Side-chain swaps in a nanobody against a RelE/ParE family toxin

The target is a type II toxin-antitoxin system RelE/ParE family toxin from Anaerovibrio: MYNIRFYEDENGISETREYIRSIISKQDKNNRIKANKINDYMKVLRANGTRAGKPFVKHIDGDIWELRPLDDRFMFALWTGQTFLILNHFVKKSQKTPKREIDKAKSMLKNYVGRIGRDE

The starting nanobody, numbered sequentially along its chain, is: QVQLQESGGGVVGPGGSLRLACAFSGRIFSDTFMAWFRQTPGEERDFVAAIDWKNGGTSYGDFVEGRFTITRDNAKNTVNLQMNFLKPEDTADYYCAAFVFEIGWEFRLYWGQGTQVTVSS

All structures and binding effects here are computed predictions that no experiment has tested.

What is the predicted verdict on I103->R and E106->R in the binder's CDR3? Beneficial. R103 only grazes target I4, much as isoleucine did, while R106 gives up a salt bridge to target K43 and just brushes N39. These contacts do not explain the gain, but that salt bridge appears dispensable. Both swaps are kept.

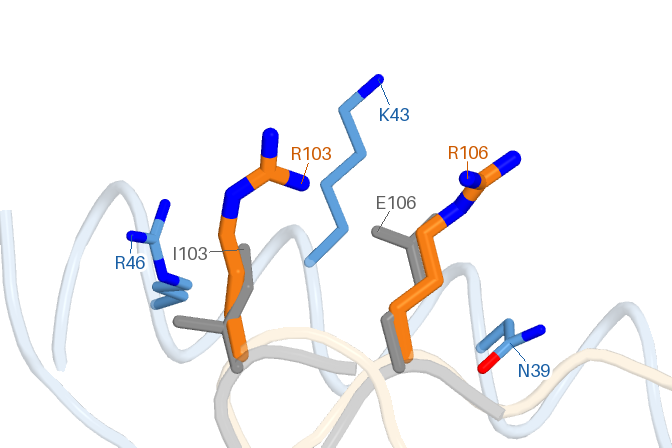
E106->R and I103->R near target N39, K43 and R46, with old side chains gray, new ones orange and target residues blue. These views use one predicted model apiece and draw its polar contacts as dashes; the text goes by what most predictions agree on, which may be fewer bonds.

Would D52->Y in CDR2 with R103->M in CDR3 be preferred over the best design so far? No, predicted binding is far weaker. Y52 hydrogen-bonds to target R17, where aspartate had no steady contact, but binder N55 loses its hydrogen bond to the target's G12 backbone, and M103 drifts clear of I4.

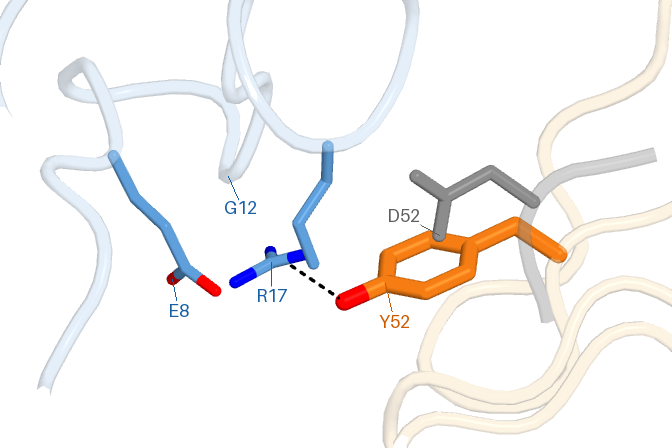
D52->Y with target E8, G12 and R17.

After F33->Y in CDR1, S59->D in CDR2 and F101->W in CDR3, does the binder hold the target more or less avidly? Much less, the prediction suggests, and no reliable pose emerges. F33 lay against target R17 and R21, and F101 against F6, R17 and I20, where larger rings may not fit. S59 hydrogen-bonded to target E18, which could repel an aspartate.

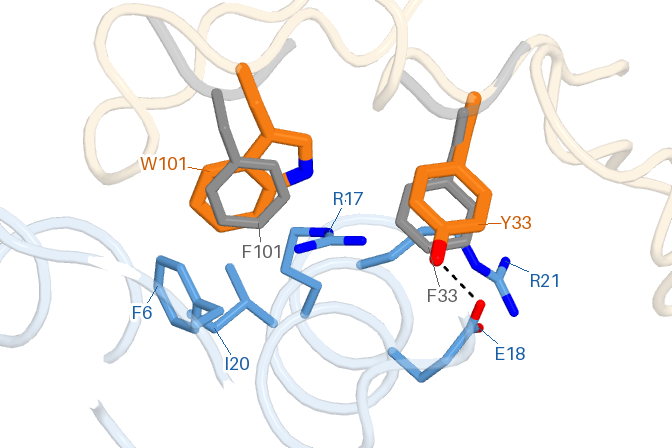
F101->W and F33->Y with target F6, R17, E18, I20 and R21.

What happens to binding with F33->V, F99->A and F107->V? It is predicted to fall sharply, leaving the binder's placement uncertain. In CDR3, F99 covered target R21 and I24, and F107 nestled among I20, I24, A35, I38 and N39. Shrinking these rings along with F33 probably strips away too much nonpolar surface.

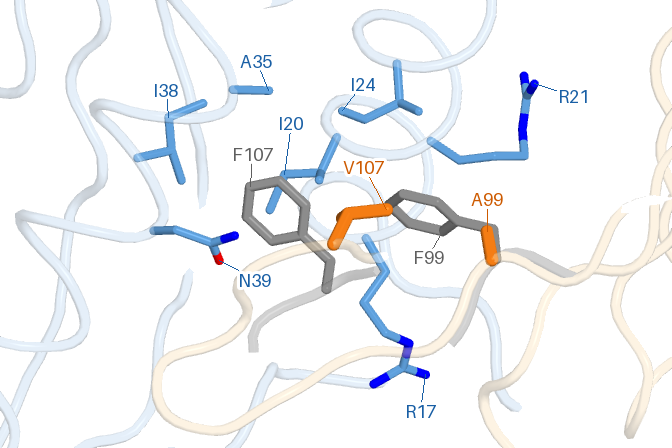
F107->V and F99->A, overlaid on the earlier design, with target R17, I20, R21, I24, A35, I38 and N39.

Do A50->L in CDR2 and L109->T in CDR3 weaken or strengthen the association? They weaken it greatly in the model, which finds no convincing arrangement. A50 rested on target R21, and L109 lightly touched I24 and Q27. Leucine's branched shape may fit poorly, or threonine may support the loop less well.

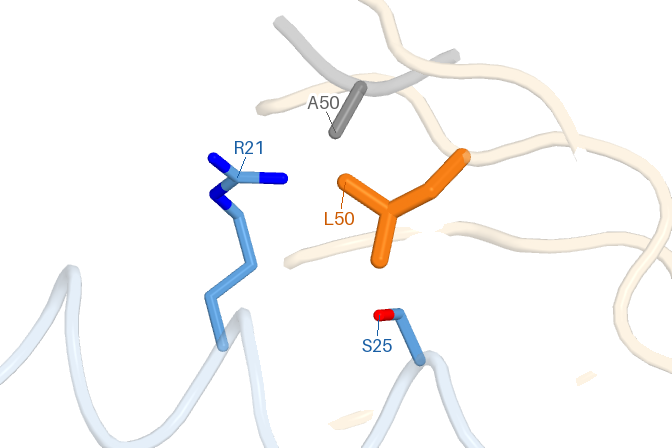
A50->L with target R21 and S25.

What do N55->T and S59->F in CDR2, with W105->Y in CDR3, do to binding? They weaken predicted binding considerably. Hydrogen bonds from binder N55 to target G12 and from S59 to E18 give way to simple packing. Y105 keeps target M42, K43 and R46 but misses I4, which the larger tryptophan reached. Binder F107 also loses its backbone hydrogen bond to target N39.

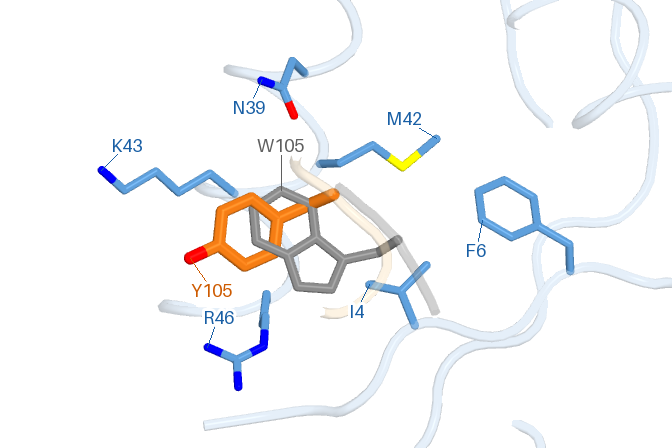
W105->Y with target I4, F6, N39, M42, K43 and R46.

What is the modeled verdict on F33->Y, F99->Y and F107->L? Strongly detrimental, and the binder docks differently. Y33 now meets target K37 and F56, Y99 meets target K54, P55 and F56, and L107 meets target N48 and A52. The new hydrogen bonds at this site apparently cannot make up for leaving the patch around target R21 and I24.

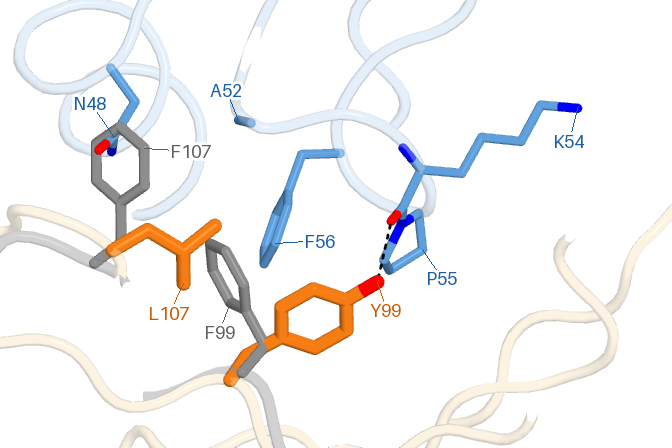
F107->L and F99->Y, with the binders superimposed, beside target N48, A52, K54, P55 and F56.

Would F29->T and D31->F in CDR1, with F99->L in CDR3, be preferred over the best design so far? Yes, this design is expected to bind better. Position 29 has no steady target contact either way, and F31 leans on target R17 as aspartate did. L99 keeps target R21 and I24 and also reaches I20, although binder A50 eases off R21. Leucine may suit this nonpolar patch, but its contribution is not isolated. All three swaps carry forward.

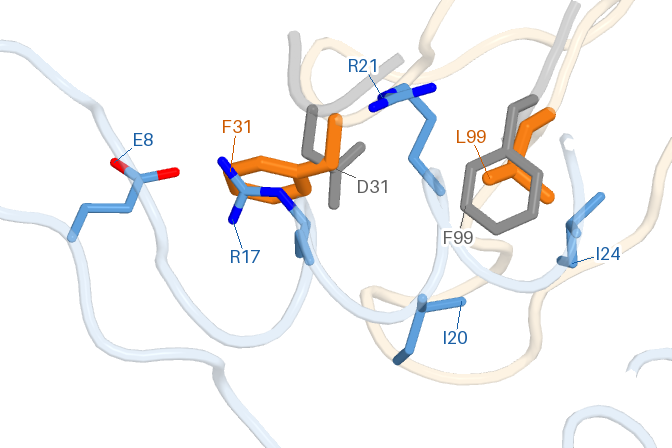
F99->L and D31->F with target E8, R17, I20, R21 and I24.

After N55->Y, F101->G and F107->Y, is binding more or less avid? Far less, by prediction, with no dependable pose. Glycine removes the ring that covered target F6, R17 and I20. Y107 adds a hydroxyl in largely nonpolar surroundings, and Y55 replaces the side chain that hydrogen-bonded to target G12. Any of these could contribute.

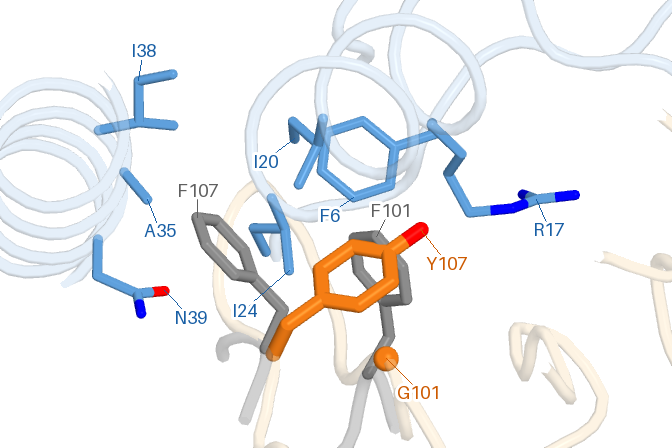
F107->Y and F101->G, overlaid on the earlier design, with target F6, R17, I20, I24, A35, I38 and N39.

What happens if we go with F31->D and A50->W? Predicted binding improves. The restored D31 still sits against target R17. W50 packs against target R21, which alanine was only skimming, and a broad, flat ring plausibly suits arginine's long side chain and flat charged tip. Binder E44 also gains a salt bridge to target R32. The gain comes despite binder N55 losing its hydrogen bond to G12, and despite like charges approaching: binder D52 near target E18, and binder K54 near target R17. Both swaps are kept.

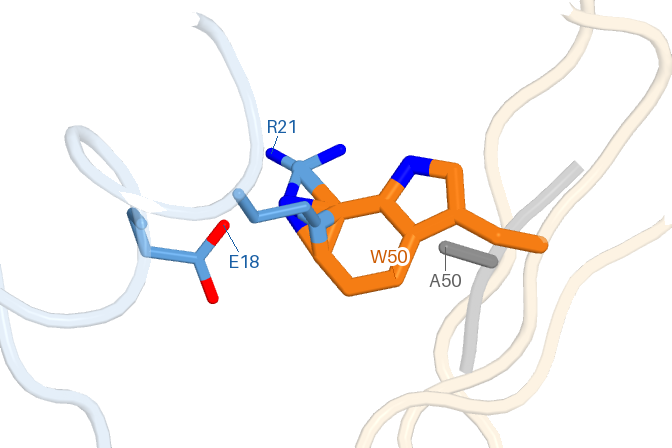
A50->W with target E18 and R21.

Do F33->I, N55->K and F107->H weaken or strengthen the association? They weaken it markedly in the prediction, and no pose is trustworthy. N55 by now only brushes target I13, so the rings are likelier causes. Isoleucine lacks the flat face F33 offered target R17 and R21, and histidine is a polar partner for target I20, I24 and I38.

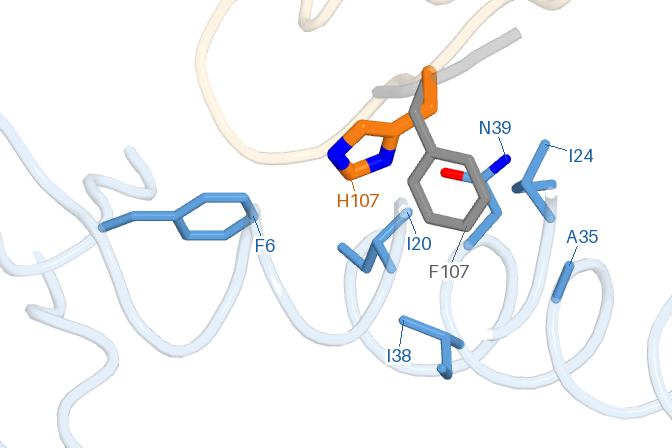
F107->H, overlaid on the earlier design, with target F6, I20, I24, A35, I38 and N39.

What do F33->L and F101->L do to binding? They greatly weaken it in the model, leaving the pose unresolved. Both rings pressed on target R17, with F33 also covering R21 and F101 covering F6 and I20. Leucine is hydrophobic too, so at least one position seems to need the ring's size or shape.

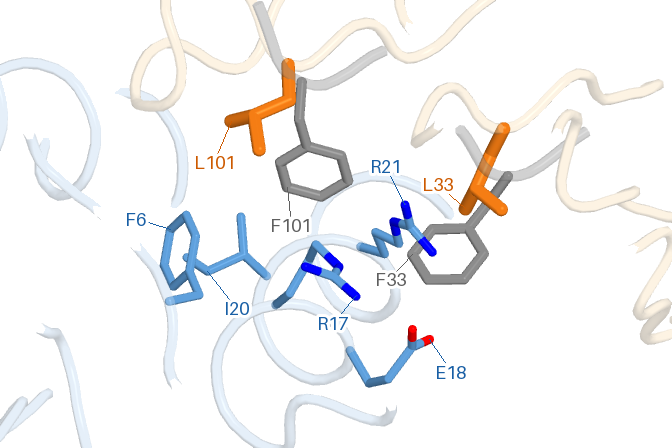
F101->L and F33->L with target F6, R17, E18, I20 and R21.

What is the computed verdict on K54->R in CDR2 and R103->Q? Neutral. Like lysine, R54 forms a salt bridge with target E8 and sits near the like-charged R17, and it adds a hydrogen bond to the G12 backbone. Q103 removes a positive charge near target R46 and grazes I4 and R46. These apparent advantages bring no clear gain, so neither swap is kept.

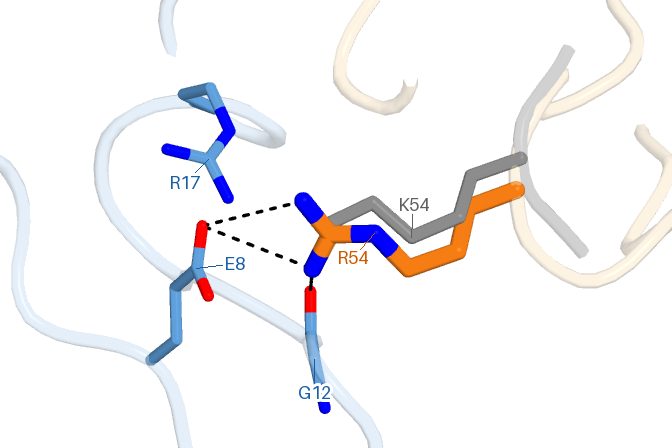
K54->R with target E8, G12 and R17.

Would F33->Y with L99->I be preferred over the best design so far? No, it is predicted to bind far worse. Y33 keeps target R17 and R21, and adds packing on E18 and a hydrogen bond to its backbone. I99 touches target R21 and I24, as leucine did. The contacts do not account for the drop, though burying a hydroxyl or moving a branch point could be costly.

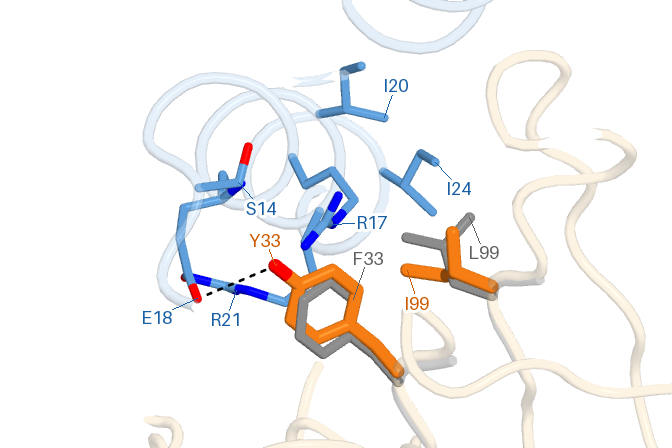
F33->Y and L99->I with target S14, R17, E18, I20, R21 and I24.

After W50->H, W105->F and F107->Y, does the binder grip more or less avidly? Much less, the model indicates. H50 still meets target R21, with a smaller ring. F105 trades target K43 and R46 for I20 and I86. Y107 hydrogen-bonds to the target's A35 backbone but loses I38 and the backbone bond to N39. Binder D52 gains a salt bridge to target R17, while E44 loses its own to R32. The original rings seem to fit better as a set.

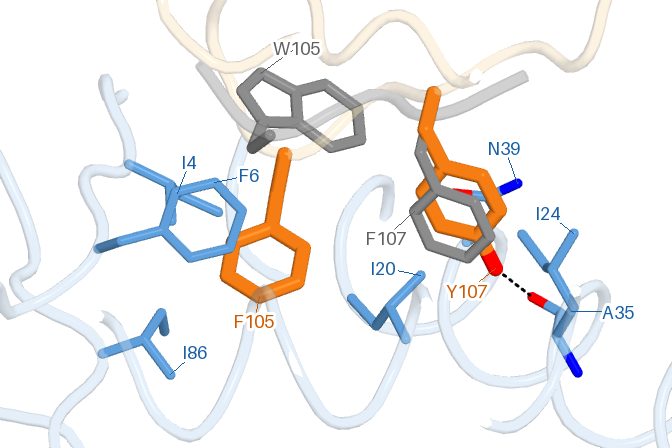
W105->F and F107->Y with target I4, F6, I20, I24, A35, N39 and I86.

What happens to binding with L99->I and F107->L? Its predicted strength drops steeply. I99 keeps target I24 but loses R21. L107 retains target I20, I24 and the backbone hydrogen bond to N39, yet no longer packs against A35, I38 or N39. Binder D31 and F33 also slip off target R17, suggesting that thinner CDR3 packing loosens neighboring contacts.

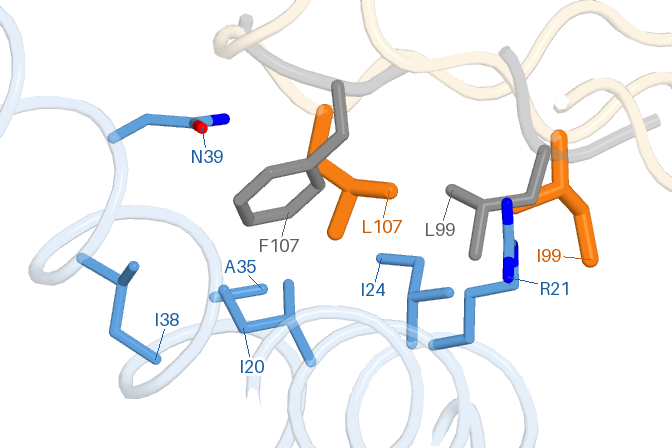
F107->L and L99->I with target I20, R21, I24, A35, I38 and N39.

The best design overall carries F29->T, A50->W, F99->L, I103->R and E106->R. It has a confidently modeled interface and is predicted to bind far better than the start. Its sequence is: QVQLQESGGGVVGPGGSLRLACAFSGRITSDTFMAWFRQTPGEERDFVAWIDWKNGGTSYGDFVEGRFTITRDNAKNTVNLQMNFLKPEDTADYYCAALVFERGWRFRLYWGQGTQVTVSS

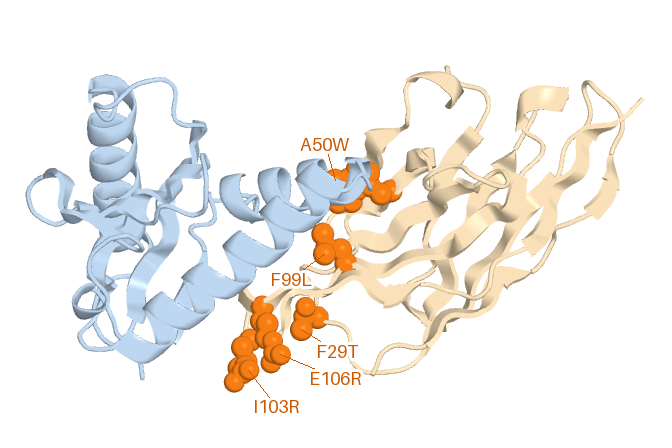
The whole final complex, with the target pale blue, the binder pale orange and side chains that differ from the start as orange spheres.

What does this target want from a binder? The predictions favor broad hydrophobic packing on its helices. Binder F33 and W50 lay aromatic faces against target R21, with F33 also on R17. In CDR3, leucine at 99 covers target R21 and I24, phenylalanine at 101 covers F6, R17 and I20, tryptophan at 105 spans I4, F6, M42, K43 and R46, and phenylalanine at 107 fills the space from I20 and I24 to A35, I38 and N39. Framework F37, F47 and W111 extend the contact over target S25 and Q27. Salt bridges join binder E44 to target R32 and a positive residue at binder 54 to target E8, while position 103 appears to tolerate arginine or glutamine.

The predictions disfavor shrinking the rings at binder 33, 101, 105 and 107, adding a hydroxyl at 33 or 107, and placing isoleucine at 99, although every swap was tested alongside others, so individual effects remain inferences. An extra hydrogen bond or salt bridge appears to be a poor trade for well-fitted packing.